# Computational notebook: a helical minibinder against a bacterial peroxiredoxin

The target was a thioredoxin-dependent peroxiredoxin from the Terrabacteria group.

Target sequence: MNMKYLDIKLEASDDSTYSLRDFLGSKVVLYFYPKDNTSGCTVEAKDFTSLQSQYLEKGYKIIGVSRDSVKSHKNFITKQELNLLLLSDINEEMVKAFDVLKEKSMYGRTYMGIVRSTFVLDEEGKIIKEVRKVKVKEHAQILLNEL

Starting binder, a minibinder of 94 residues: ENRLFEALYEFLEAFVKEFELSEEIYKKLKEKFNPLIKELEKKFGGVNFTEEQIRKILSRIFEVMIPAYYKDDYENMIDFARKELIKLLEELIQ

Both the structures and the binding verdicts below came from computer prediction; nothing here was measured.

## Helices 1 and 3 beside Tyr111, Tyr107 and Lys35

With Phe19 to Leu, Ile37 to Val and Tyr69 to His introduced together, binding came out weaker than for the parent sequence, as a prediction. Phe19, on the binder's first helix, had packed against target Tyr111, and Leu19 still did. Tyr69, on helix 3, had packed against target Lys35, and His69 kept that contact too. Position 37, on helix 2, had no steady partner on the target before or after. The clearer change was at a neighbor: binder Tyr70 lost its hydrogen bond to the backbone of target Met112, though it now packed against Lys35 and Tyr111, and binder Ile66 also reached Tyr111. The lost hydrogen bond may have outweighed the added packing, but three substitutions came at once and none can be singled out. The starting sequence remained the parent.

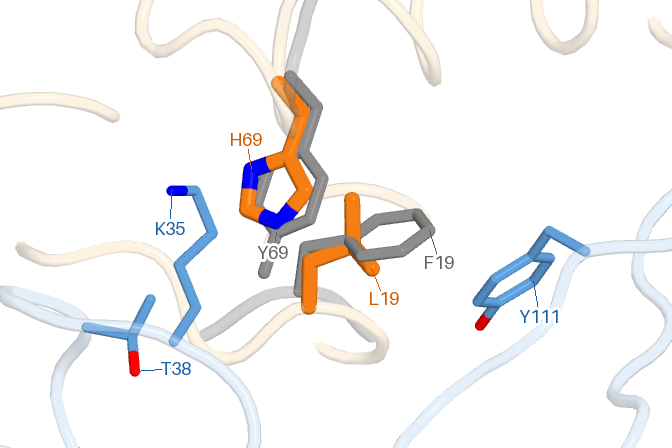
Close-up of Phe19 to Leu and Tyr69 to His, with the old side chains in gray, the new ones in orange and target residues Lys35, Thr38 and Tyr111 in blue. Throughout, dashed lines are the polar contacts of just the one model drawn; a bond that most other predictions lack is treated as absent in the text.

The next design carried Glu10 to Trp, and the predicted verdict for binding was impairment. Glu10 sits on helix 1 and had made only marginal contact with target Tyr107. Trp10 had no steady contact with the target at all. So little was lost at the interface that the contacts do not really explain the result; a large, mostly hydrophobic side chain without a partner on the target may simply be unfavorable here. The parent sequence was unchanged.

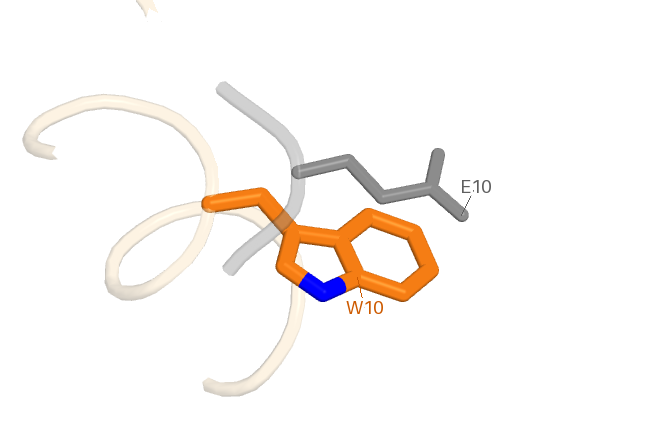
Close-up of Glu10 to Trp, where no target residue is close enough to be drawn.

## The loop at Glu20, facing Ser39, Gly40 and Arg116

The binder was next altered by Glu20 to Leu, and its predicted grip on the target was greatly loosened. Glu20 lies in the loop after helix 1. In the parent, its backbone hydrogen-bonded to target Ser39, while its side chain hydrogen-bonded to the backbone of Gly40 and formed a salt bridge with Arg116. For the leucine design, the prediction did not settle on a trustworthy bound arrangement, so its new contacts cannot be read. Leucine has neither charge nor hydrogen-bonding groups in its side chain, which could account for the size of the drop. The parent kept Glu20.

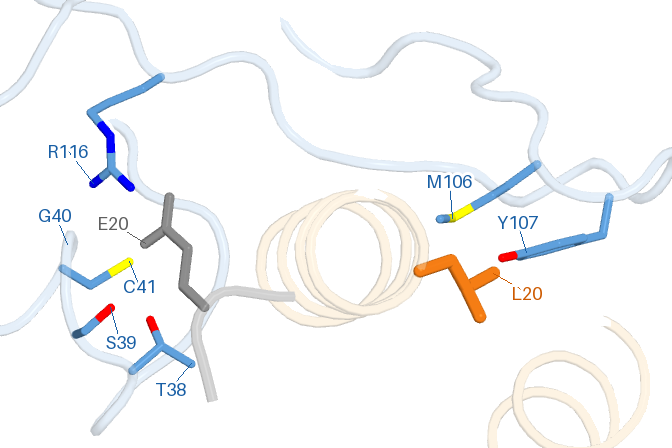
Close-up of Glu20 to Leu, laid onto the earlier design's pose, with target residues Thr38, Ser39, Gly40, Cys41, Met106, Tyr107 and Arg116.

In the computational screen, Glu20 to Ser was predicted to weaken binding. This design did give a readable interface. The backbone of Ser20 kept its hydrogen bonds to target Ser39, but the side-chain hydrogen bond to the backbone of Gly40 and the salt bridge with Arg116 were both gone. Serine is polar but shorter than glutamate and uncharged, so the loss is probably that of the side chain's work rather than the backbone's. The parent again kept Glu20.

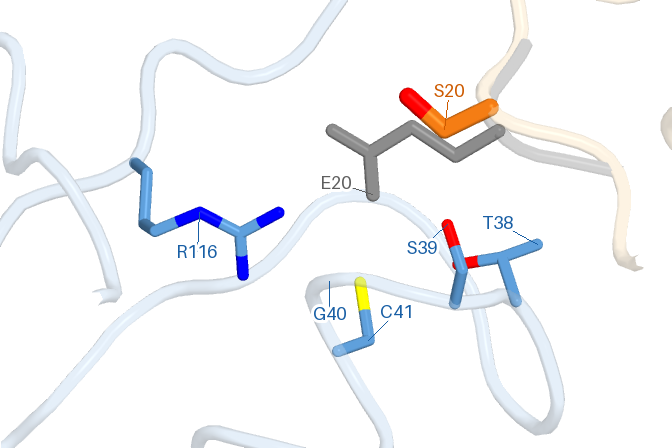
Close-up of Glu20 to Ser, with target residues Thr38, Ser39, Gly40, Cys41 and Arg116.

## The hydrophobic and charged faces around Tyr107 and Tyr111

For Leu58 to Phe, the predicted affinity flag read down. Leu58, on helix 3, had packed against target Tyr107, and Phe58 packed there as well. The listed contact was therefore the same, and it does not explain the decline by itself. Phenylalanine is bulkier than leucine, and the space beside Tyr107 may suit the smaller side chain better. Leu58 stayed in the parent sequence.

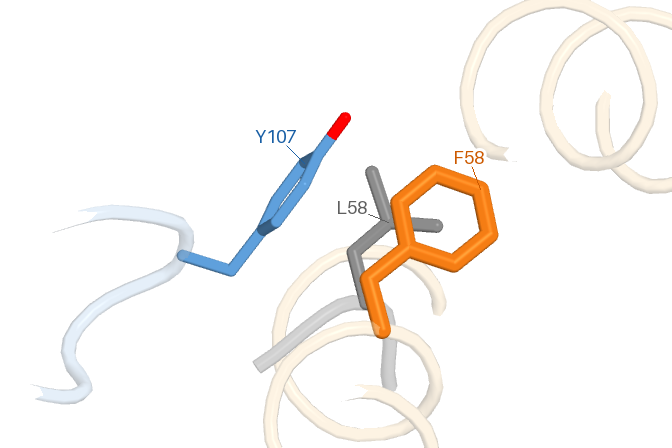
Close-up of Leu58 to Phe, with target residue Tyr107.

With Glu18 to Tyr, Arg60 to Glu and Ile66 to Glu combined, predicted binding came out far weaker than for the parent sequence. Before the change, Glu18 on helix 1 had packed against target Met106 and hydrogen-bonded to Tyr111. Arg60 on helix 3 had sat close to target Arg109, two positive charges near each other, and Ile66 had no steady contact. No reliable bound arrangement was predicted afterward, so the new side chains' contacts are unknown. On charge alone, Glu60 might have been expected to suit Arg109 better, yet any such benefit did not rescue the combination. Which substitution did the harm cannot be told. The parent sequence stood.

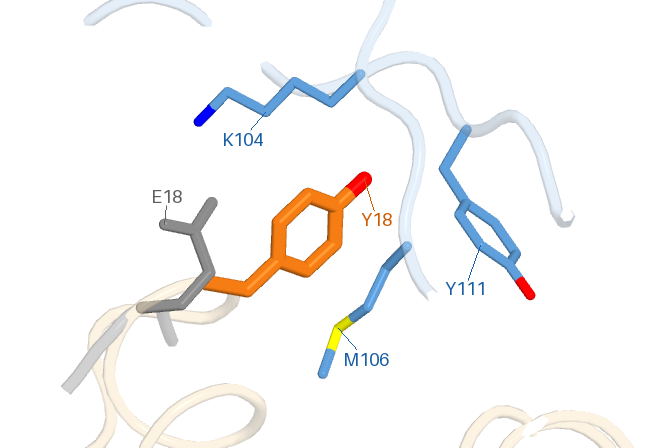
Close-up of Glu18 to Tyr, with target residues Lys104, Met106 and Tyr111.

The following design introduced Ala14 to Asp, Glu52 to Lys and Tyr69 to Phe, and the predicted verdict for binding was improvement. Ala14, on helix 1, had only grazed target Met106 and Tyr107; Asp14 hydrogen-bonded to Tyr107 and packed against it. Phe69 kept the packing on target Lys35 and extended it to Thr38. Position 52, on helix 3, touched nothing steadily in either version. Elsewhere, binder Ile66 now packed against Tyr111, and Tyr70 against Lys35. The new polar contact at Tyr107 and the broader packing near Lys35 may both have helped, though this design alone cannot divide the credit. All three substitutions were carried forward into a new parent sequence.

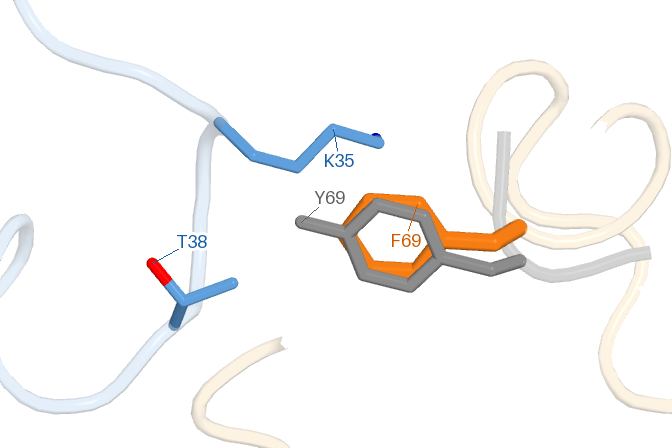
Close-up of Tyr69 to Phe, with target residues Lys35 and Thr38.

The binder was then altered by Phe62 to Met, and its predicted grip on the target was tightened. Phe62, on helix 3, had packed against target Met106, Tyr107, Arg109 and Tyr111. Met62 kept the first three and gave up Tyr111. Fewer partners with a better verdict is not something the contacts explain; methionine's flexible, unbranched side chain may fit this mixed surface more easily than a rigid ring. Met62 joined the parent sequence, alongside Asp14, Lys52 and Phe69.

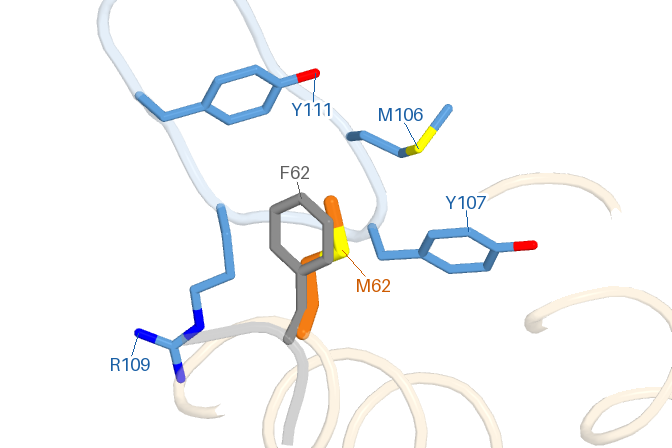
Close-up of Phe62 to Met, with target residues Met106, Tyr107, Arg109 and Tyr111.

## Acidic side chains facing Lys104, Arg116, Lys79 and Arg109

In the computational screen, the combination of Glu18 to Leu, Glu20 to Leu and Leu58 to Val was predicted to weaken binding severely. In the current parent, Glu18 formed a salt bridge with target Lys104, packed against Met106 and Tyr111, and hydrogen-bonded to Tyr111. Glu20 held Ser39, Gly40 and Arg116 as before, and Leu58 packed against Tyr107. The altered design gave no dependable bound arrangement. Two acidic side chains were replaced by hydrophobic ones opposite basic target residues, a plausible cause of the loss; Glu20 to Leu had already been predicted to be very damaging alone. The shares of the other two remain unknown, and the parent was kept.

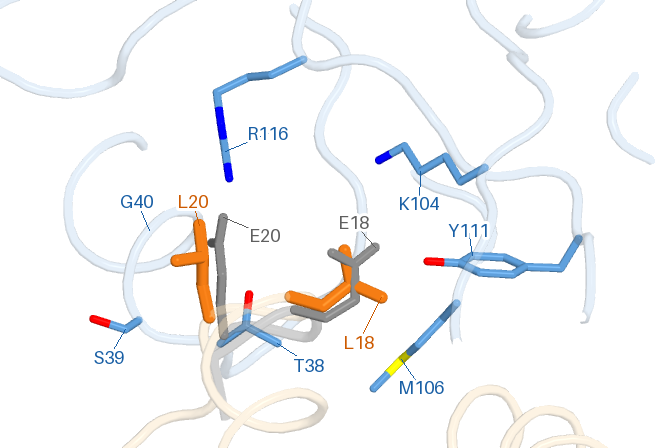
Close-up of Glu20 to Leu and Glu18 to Leu, with target residues Thr38, Ser39, Gly40, Lys104, Met106, Tyr111 and Arg116.

For Phe11 to Leu, Glu18 to Arg and Glu24 to Val together, the predicted affinity flag read flat. Leu11, on helix 1, still packed against target Tyr107. Arg18 gave up the salt bridge with Lys104 but hydrogen-bonded to the backbone of Ser105, while keeping its hydrogen bond to Tyr111 and its packing on Met106. Val24, on helix 2, lost Glu24's salt bridge with target Lys79 and found no steady replacement. Binder Phe15 gained packing on Met106, and Tyr70 on Tyr111. These gains may have offset the lost salt bridges, but the separate effects are hidden in the combination. None of the three was carried forward.

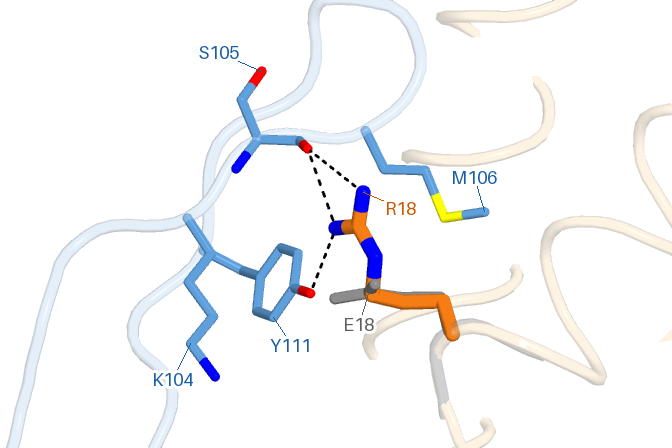
Close-up of Glu18 to Arg, with target residues Lys104, Ser105, Met106 and Tyr111.

With Glu63 to Gln, predicted binding came out about equal to that of the parent sequence. Glu63, on helix 3, had packed against target Arg109 and formed a salt bridge with it. Gln63 kept the packing and replaced the salt bridge with a hydrogen bond. Glutamine is close to glutamate in size and still polar, which may be enough at this position. The parent retained Glu63.

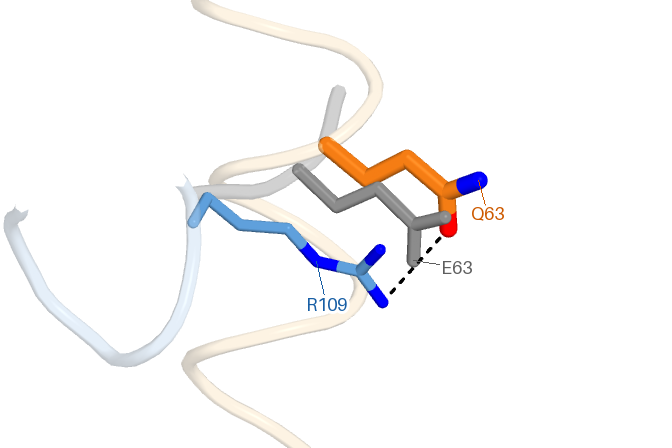
Close-up of Glu63 to Gln, with target residue Arg109.

## Aromatic and polar contacts near Lys35, Thr38 and Tyr107

When Phe69 to Ile was introduced, the predicted verdict for binding was impairment. Phe69 had packed against target Lys35 and Thr38. Ile69 kept only Lys35, to which its backbone also hydrogen-bonded. Met62 gained packing on Tyr111, but Glu20 lost one of its backbone hydrogen bonds to Ser39. The flat aromatic ring may cover the Lys35 and Thr38 surface better than a branched aliphatic side chain does. Phe69 remained in the parent.

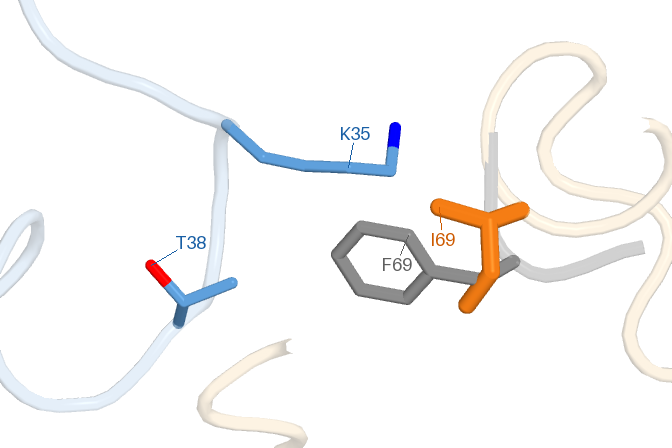
Close-up of Phe69 to Ile, with target residues Lys35 and Thr38.

The binder was altered by Asp14 to Thr, and its predicted grip on the target was loosened. Asp14 had hydrogen-bonded to target Tyr107 and packed against it. Thr14 packed against Tyr107 and Met106 but lost the hydrogen bond. The extra packing evidently did not compensate in the prediction, which suggests that the polar contact with Tyr107 matters. The parent kept Asp14.

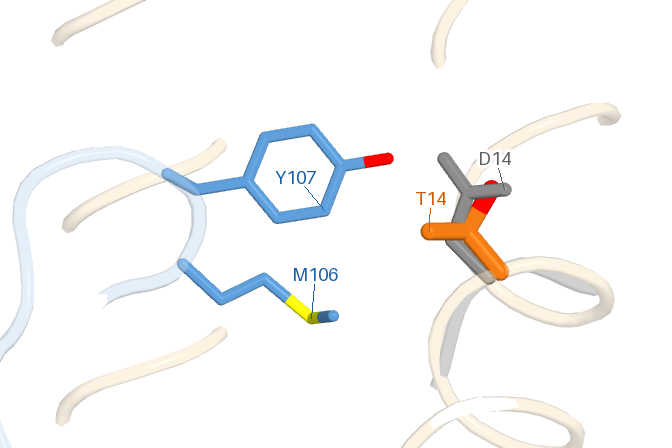
Close-up of Asp14 to Thr, with target residues Met106 and Tyr107.

In the computational screen, Phe11 to Ala, Glu24 to Lys and Ile66 to Leu together were predicted to weaken binding. Ala11 still touched Tyr107, though with a much smaller side chain. Lys24 replaced a salt bridge with target Lys79 by two positive charges close together. Leu66, on helix 3, packed against Tyr111 as Ile66 had. Phe15 gained Met106 and Tyr70 gained Tyr111, while Phe69 lost Thr38. Charge repulsion at Lys79 is one plausible contributor, but the design does not isolate it. The parent was unchanged.

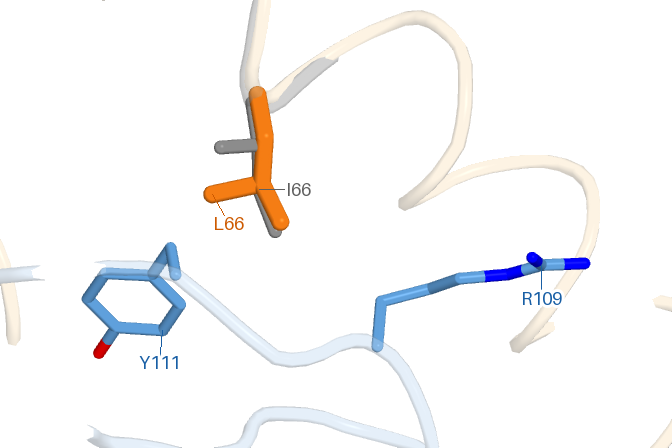
Close-up of Ile66 to Leu, with target residues Arg109 and Tyr111.

For Asp14 to Tyr, Glu20 to Thr and Ile66 to Trp, the predicted affinity flag read sharply down. The parent's side chains at these positions had engaged Tyr107, the Ser39 to Arg116 region and Tyr111, respectively. No convincing bound arrangement emerged for the new design, so the replacements' contacts cannot be described. Threonine cannot form Glu20's salt bridge with Arg116, which may be part of the cause, but the two bulky aromatics cannot be cleared or blamed. The parent was retained.

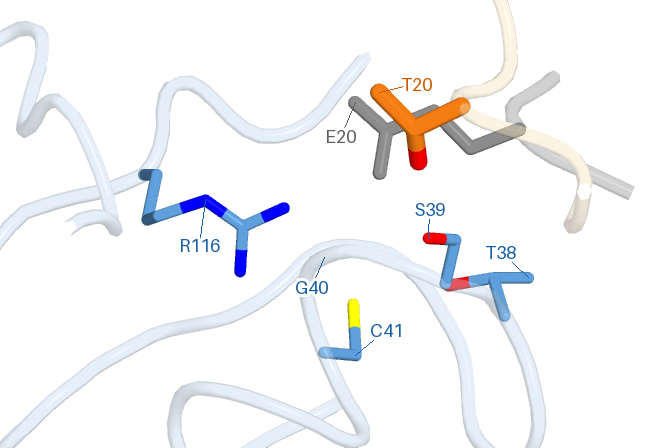
Close-up of Glu20 to Thr, with target residues Thr38, Ser39, Gly40, Cys41 and Arg116.

## Helices 4 and 2 away from the contact surface

With Ile93 to Lys, predicted binding came out about equal to that of the parent sequence. Position 93, on helix 4, had no steady contact with the target before or after, so a change from hydrophobic to charged had little at the interface to disturb. The substitution was not carried forward.

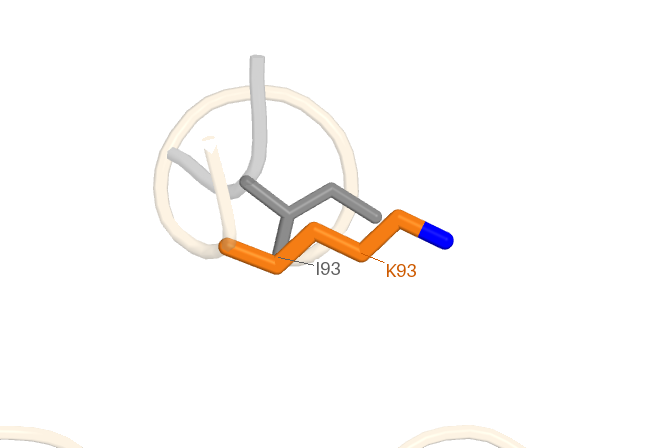
Close-up of Ile93 to Lys, where no target residue is close enough to be drawn.

When Glu31 to Arg was introduced, the predicted verdict for binding was no change. Position 31, on helix 2, likewise lacked a steady target contact in either version. Even a reversal of charge probably matters little at such a distance from the partner. The parent kept Glu31.

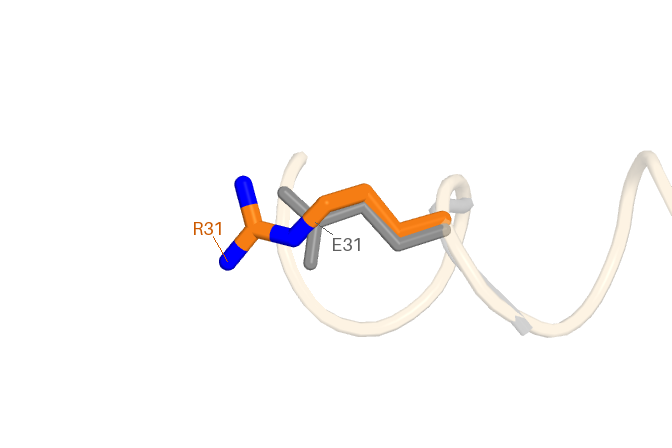
Close-up of Glu31 to Arg, where no target residue is close enough to be drawn.

## The whole interface

The best design overall was the parent that had stood since Phe62 to Met. It differs from the starting binder by Ala14 to Asp, Glu52 to Lys, Phe62 to Met and Tyr69 to Phe, and its binding was predicted to be far stronger than the start's.

Final binder: ENRLFEALYEFLEDFVKEFELSEEIYKKLKEKFNPLIKELEKKFGGVNFTEKQIRKILSRIMEVMIPAFYKDDYENMIDFARKELIKLLEELIQ

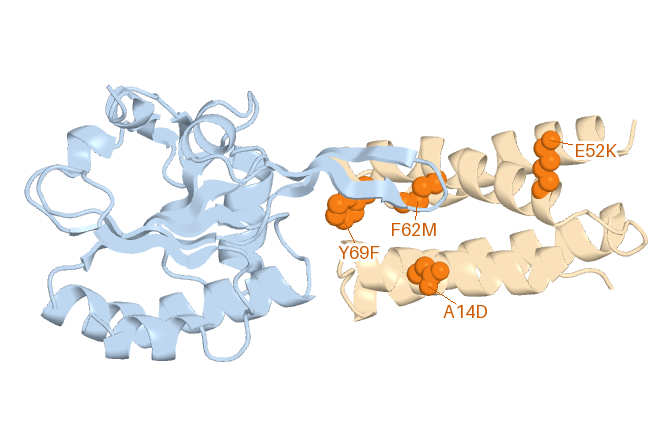
The whole final complex, with the target in pale blue, the binder in pale orange and the side chains that differ from the start as orange spheres.

## What this target wants from a binder

The predictions favor, above all, a glutamate at position 20. Its side chain serves the backbone of target Gly40 and the charge of Arg116; leucine and serine each weakened predicted binding when tried alone, so hydrophobic or shortened replacements are best avoided.

Around target Tyr107, they favor aspartate at position 14, which outperformed threonine, and leucine at position 58, which outperformed phenylalanine. Methionine at position 62 was preferred to phenylalanine across Met106, Tyr107 and Arg109. Near Lys35 and Thr38, position 69 appears to want an aromatic side chain: phenylalanine outperformed isoleucine, though its advantage over tyrosine was never isolated.

Facing Arg109, position 63 accepted either glutamate or glutamine, so a polar side chain may suffice. Acidic residues at 18 and 24 match target Lys104 and Lys79, but the evidence is softer, because both were replaced within one combination that left the prediction unchanged. Lysine at 24 is a reasonable thing to avoid, on charge grounds. Isoleucine at 66 packs on Tyr111, and every combination that replaced it fared worse, without proving that it was responsible.

Finally, the predictions give no reason to place a tryptophan at position 10, where it found no partner. Positions 31 and 93 tolerated the single change tried at each, which makes them more promising places to adjust other properties than to seek affinity.